# Shaping a minibinder for a Borreliaceae adenylyltransferase

The target is a probable nicotinate-nucleotide adenylyltransferase from Borreliaceae. Its site combines a helical face with neighbouring loops, and the starting design, a 63-residue minibinder, lay across it using its second and third helices. All structures and binding effects here were computed rather than measured, so they may be mistaken.

Target sequence: MRIAILGGTYNPVHIGHIFLAKEIEYLLNIDRVIFIPTCNPAHKLIDENVSVSNRIDMLKLALENEDKMFIDDCDIINGGITYTVDTISCVKKKYKNDKLFLIIGDDLFQNFDSWKDPQSIVSSVELVVAHRIYKERLKSSFKHIYIDNKIIPISSSEIRNRIVNGLPVSYLLPFGVLKYIKDNNLYVKKVNV

Starting binder: MSEEDRELLQRLRESADDPDEFQELLNKLLRSSLKAVRKAADIFPEESDKIDENYEKKKERRR

Each variant was built on the best design so far, called the baseline, and compared with it. All changes were made in the binder.

## The edges of the site

The first variant combined Leu34→Glu and Tyr55→Pro. Leu34 had rested on the target's Lys22 and Tyr26, while Tyr55 lay against Leu167 and Pro168 and hydrogen-bonded to the Gly166 backbone. The result was a large predicted loss, with no reliable binding pose. Proline may have disturbed the third helix, though the glutamate could share the blame.

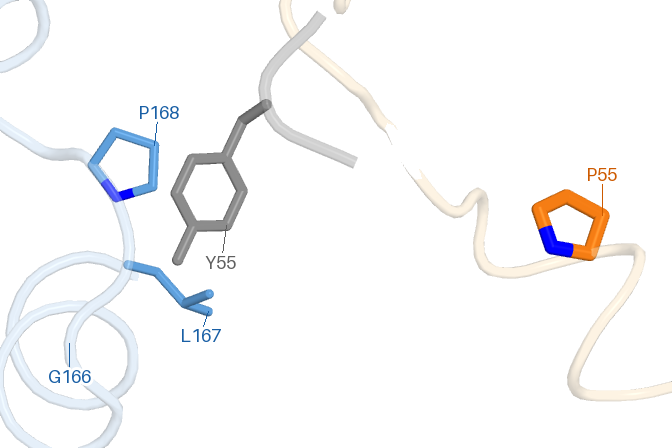
Tyr55→Pro overlaid on the baseline pose near target Gly166, Leu167 and Pro168, with the old side chain gray, the new one orange and target residues blue. Each close-up shows one of several predicted models, with close polar atoms joined by dashes; a bond that most other predictions lack is treated as absent in the text.

Next came Arg31→Gln with Asp52→Pro. Arg31 had touched the target's Asn65, and Asp52 had formed a salt bridge with Arg162 and a hydrogen bond with Tyr171. This pair was expected to hurt badly. The binder shifted, with Gln31 bonding to target Lys22 and Glu66 and Pro52 meeting Ile133. Trading a charged anchor for a helix breaker is a plausible cause.

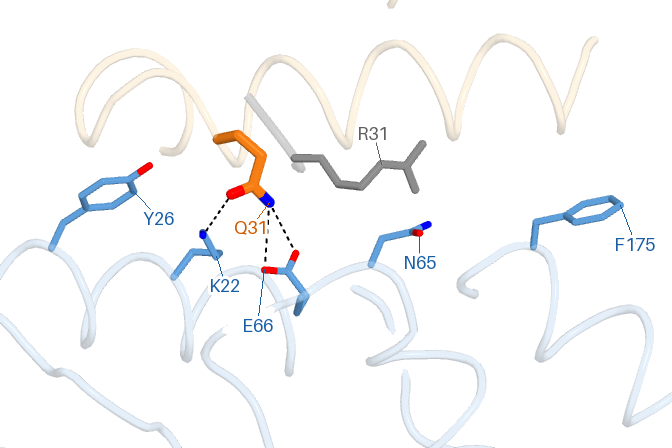
Arg31→Gln with target Lys22, Tyr26, Asn65, Glu66 and Phe175.

Arg31→Tyr was then paired with Arg38→Ile. Beyond Arg31's contact with target Asn65, this affected Arg38's salt bridge to Glu23 and hydrogen bond to the Asp148 backbone. A steep predicted loss followed, and the binder found no convincing placement. Isoleucine can make neither polar interaction, which may explain it, although neither change was tested alone.

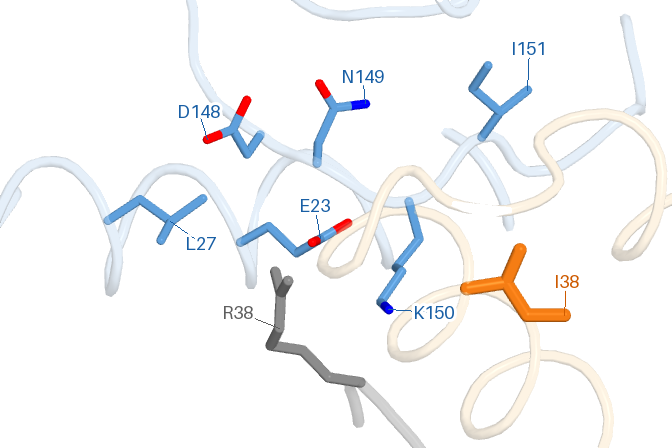
Arg38→Ile overlaid on the baseline pose, with target Glu23, Leu27 and Asp148 through Ile151.

Another variant carried Ala40→Tyr and Asp52→Met. Ala40 had sat against the target's Phe19, and Asp52 had held Arg162 and Tyr171. Together they were predicted to be very damaging. Tyr40 only grazed target Ile15, and Met52 leaned on Pro168 with no replacement for the polar bonds. The ring may have been too big, the salt bridge may have been missed, or both.

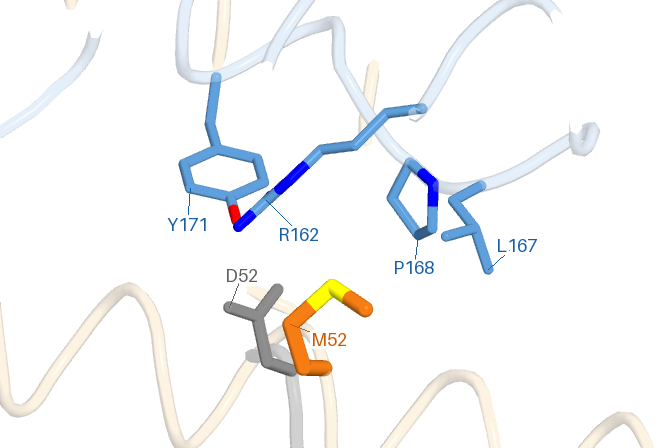
Asp52→Met with target Arg162, Leu167, Pro168 and Tyr171.

## The second helix and the turn beyond it

Pro19→Asn and Leu30→Lys came together. Pro19 had just brushed the target's Ser170 and Tyr171, whereas Leu30 nestled among Ile15, Ile18 and Phe19. The predicted loss was large, leaving no dependable pose. A charge probably suits that oily patch poorly, but the proline's removal may also have mattered.

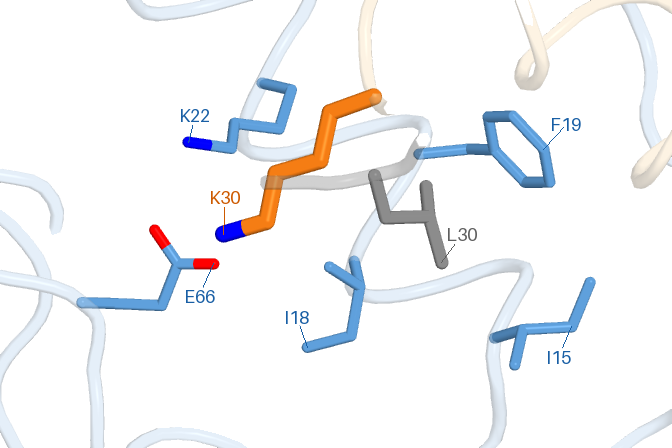
Leu30→Lys overlaid on the baseline pose, with target Ile15, Ile18, Phe19, Lys22 and Glu66.

Pro19→Tyr, on its own, put a large ring in place of the light contact with target Ser170 and Tyr171. It was expected to hurt severely, and no well-defined complex emerged. So faint a contact hardly explains this. Proline often helps to start a helix, and may have done so here.

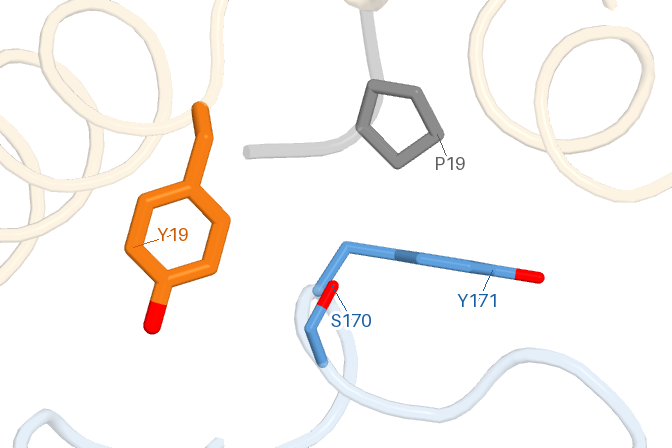
Pro19→Tyr overlaid on the baseline pose beside target Ser170 and Tyr171.

Lys35→Asp reversed the charge of a residue with no lasting contact with the target. It was predicted to be advantageous and became part of the baseline. Asp35 stayed clear of the target too, and the binder's Gln23 stopped packing against Ser170, so the contacts do not explain the gain. Aspartate might suit the beginning of the third helix, where negative charge is often stabilizing.

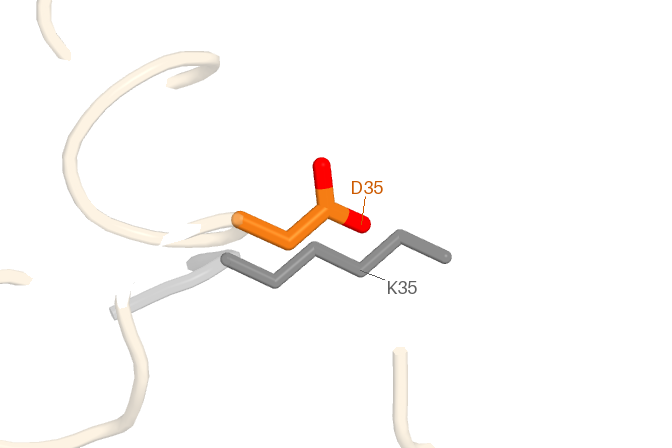
Lys35→Asp, with no target residue near enough to draw.

Pro19→Lys revisited the position that skimmed target Ser170 and Tyr171. It brought a heavy predicted loss. Lys19 did pack against Tyr171, but the binder's Tyr55 lost its hydrogen bond to Gly166. The added contact apparently could not make up for whatever proline contributed to the binder's shape.

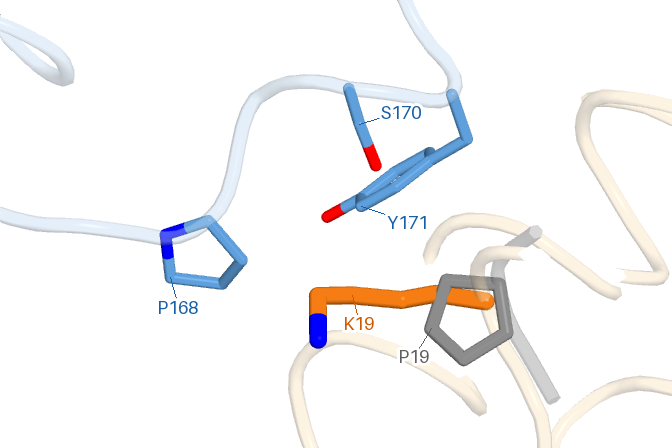
Pro19→Lys with target Pro168, Ser170 and Tyr171.

Leu30→Lys returned alongside Leu34→Asn. Leu30 had covered the target's Ile15, Ile18 and Phe19, and in this baseline Leu34 touched Glu23, Tyr26 and Leu27. The combination was predicted to be highly damaging, with no trustworthy pose. Burying lysine was again a likely problem, though it was never tested alone.

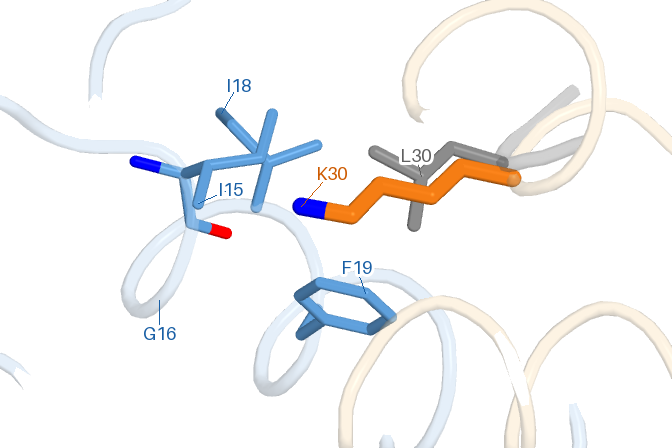
Leu30→Lys overlaid on the baseline pose, with target Ile15, Gly16, Ile18 and Phe19.

Pro19→Tyr was also combined with Ser33→Ile. Both original residues lay at the fringe, Pro19 by target Ser170 and Tyr171, and Ser33, in the connecting loop, by Tyr26. This gave a large predicted loss and no settled pose. Tyr19 alone had done the same on the earlier baseline, so little can be learned about Ile33.

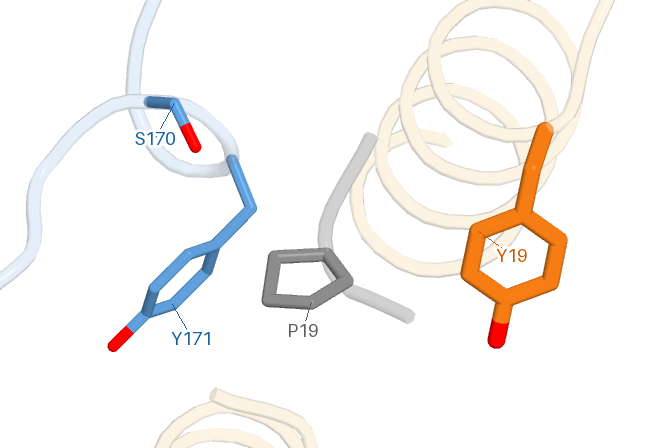
Pro19→Tyr overlaid on the baseline pose near target Ser170 and Tyr171.

## The hydrophobic centre

Leu26→Met altered a side chain that packed on the target's Ile15 and Phe19. The change was expected to hurt. Met26 kept Phe19 but lost Ile15, and the binder's Val37 drew away from Lys22. A long, flexible chain may fit this spot less well than a compact, branched one.

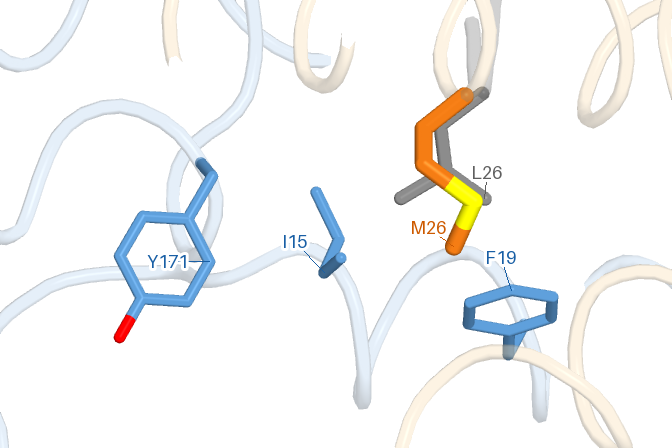
Leu26→Met with target Ile15, Phe19 and Tyr171.

Phe44→Ile replaced a ring that sat among the target's Ile15, Ile152, Ile154 and Leu172. A major predicted loss resulted. Ile44 touched Ile15, Phe19 and Ile152 but no longer reached Ile154 or Leu172, and the binder's Leu26 and Leu30 also lost some packing. Hydrophobicity alone seemed insufficient, probably because the pocket needs the ring's reach.

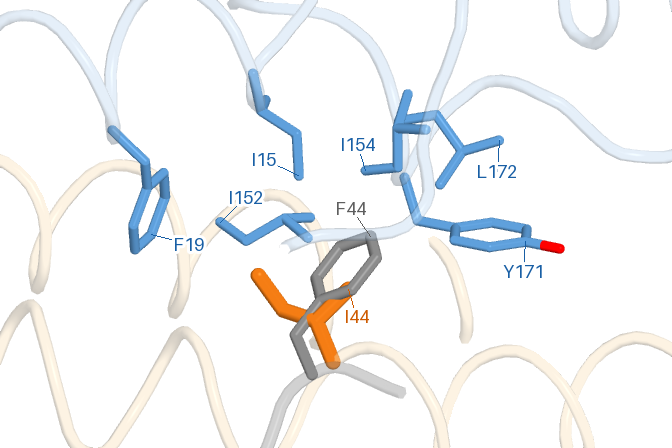
Phe44→Ile with target Ile15, Phe19, Ile152, Ile154, Tyr171 and Leu172.

Val37→Ile and Ala40→Val enlarged two residues lying on the target's Phe19, with Val37 also touching Lys22. They were predicted to be strongly damaging. Ile37 kept the same partners, but Val40 had no persistent contact, and the binder's Arg38 stopped packing against Glu23. There may be little spare room over Phe19, though either change could be responsible.

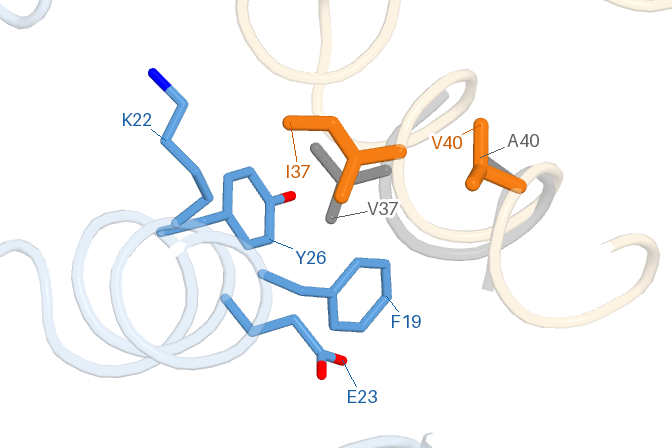
Val37→Ile and Ala40→Val with target Phe19, Lys22, Glu23 and Tyr26.

Leu26→Thr arrived with Arg31→Gln. Leu26 had packed on target Ile15 and Phe19, while Arg31 now only skimmed Asn65 and Glu66. This was a predicted gain, and both changes joined the baseline. Thr26 retained both hydrophobic partners, Gln31 hydrogen-bonded to Glu66, and the backbone of the binder's Ser32 bonded to target Tyr26. Those additions may have outweighed the loss of Tyr55's bond to Gly166, but the credit cannot be divided. Gln31's presence here also points to Pro52 as the likelier problem in their earlier pairing.

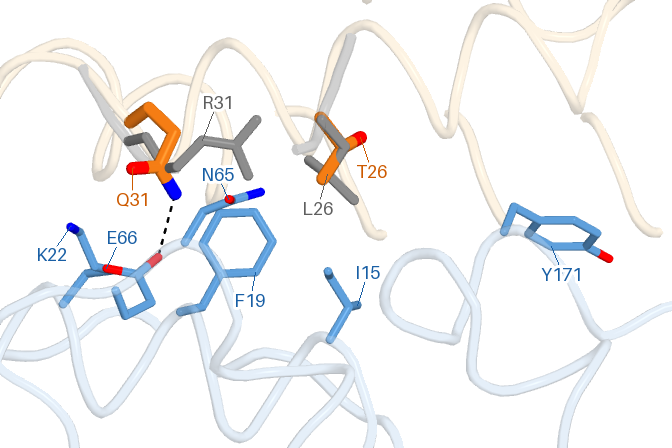
Leu26→Thr and Arg31→Gln with target Ile15, Phe19, Lys22, Asn65, Glu66 and Tyr171.

Phe44→Ser put a small polar group where the ring had contacted target Ile15, Phe19, Ile152, Ile154 and Leu172. It was expected to hurt greatly, and no credible pose remained. Serine presumably left the pocket largely empty, consistent with the isoleucine result.

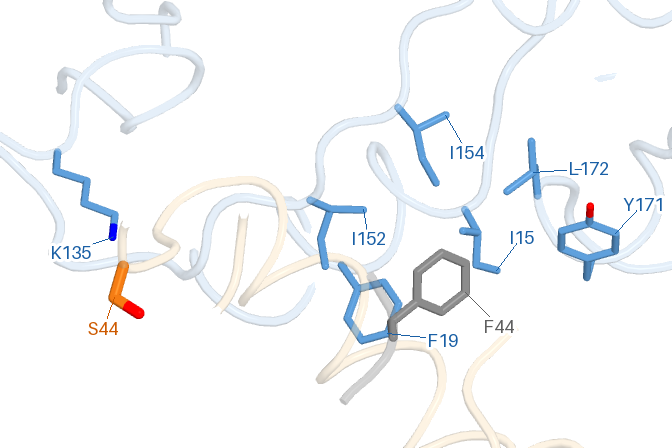
Phe44→Ser overlaid on the baseline pose, with target Ile15, Phe19, Lys135, Ile152, Ile154, Tyr171 and Leu172.

## The rim at target Phe175 and Tyr26

Asn27→His was paired with Leu34→Gly. Asn27 had leaned on the target's Phe175, and Leu34 on Glu23 and Tyr26. The pair was predicted to be advantageous, and both were kept. His27 packed against Pro174 and Phe175 and hydrogen-bonded to the Phe175 backbone. Gly34 hardly met Tyr26, but the binder's Arg38 now lay against target Tyr26 and Leu27. Histidine's ring may have offered a broader surface while glycine made room for the arginine, though neither effect was isolated.

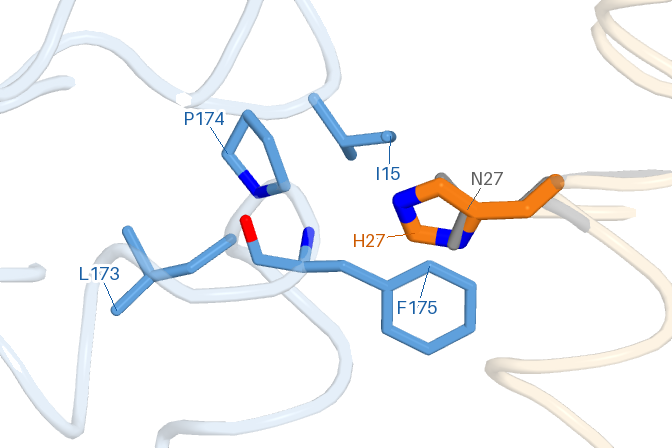
Asn27→His with target Ile15, Leu173, Pro174 and Phe175.

## The whole interface

That last variant was the best overall, a large predicted gain over the start with a confidently modelled interface. It carried Leu26→Thr, Asn27→His, Arg31→Gln, Leu34→Gly and Lys35→Asp.

Final binder: MSEEDRELLQRLRESADDPDEFQELTHKLLQSSGDAVRKAADIFPEESDKIDENYEKKKERRR

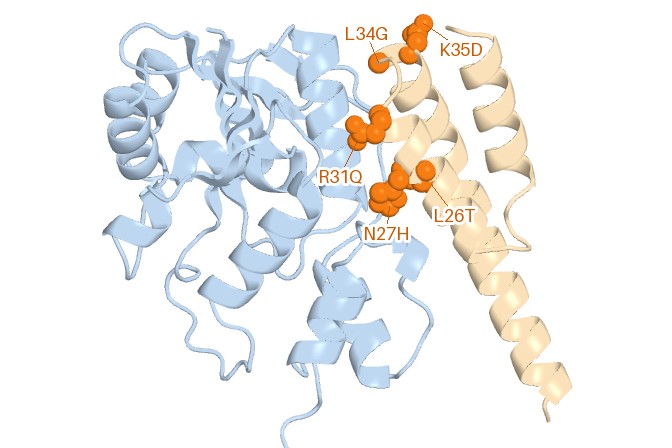
The final complex, with the target pale blue, the binder pale orange and the side chains that differ from the start as orange spheres.

The predictions favor a closely fitted hydrophobic centre: a large ring at binder position 44, leucine at 30, a compact branched residue at 26, and small side chains at 37 and 40 over the target's Phe19. Around it, the best model uses Arg38 against target Glu23 and Asp52 against Arg162 and Tyr171, with His27 on Phe175 and Gln31 bonded to Glu66. The binder's Phe22, Gln23 and Ile51 on target Tyr171, and its Asp42 salt bridge to Lys150, persisted but were never varied.

Away from the main contacts, the predictions favor proline at binder position 19 and aspartate at 35, and allow glycine at 34. The clearest things to avoid are shrinking Phe44 and replacing Pro19. Evidence from paired changes also argues against a charge at 30, extra bulk at 40, proline within the third helix, and giving up the salt bridges at 38 and 52.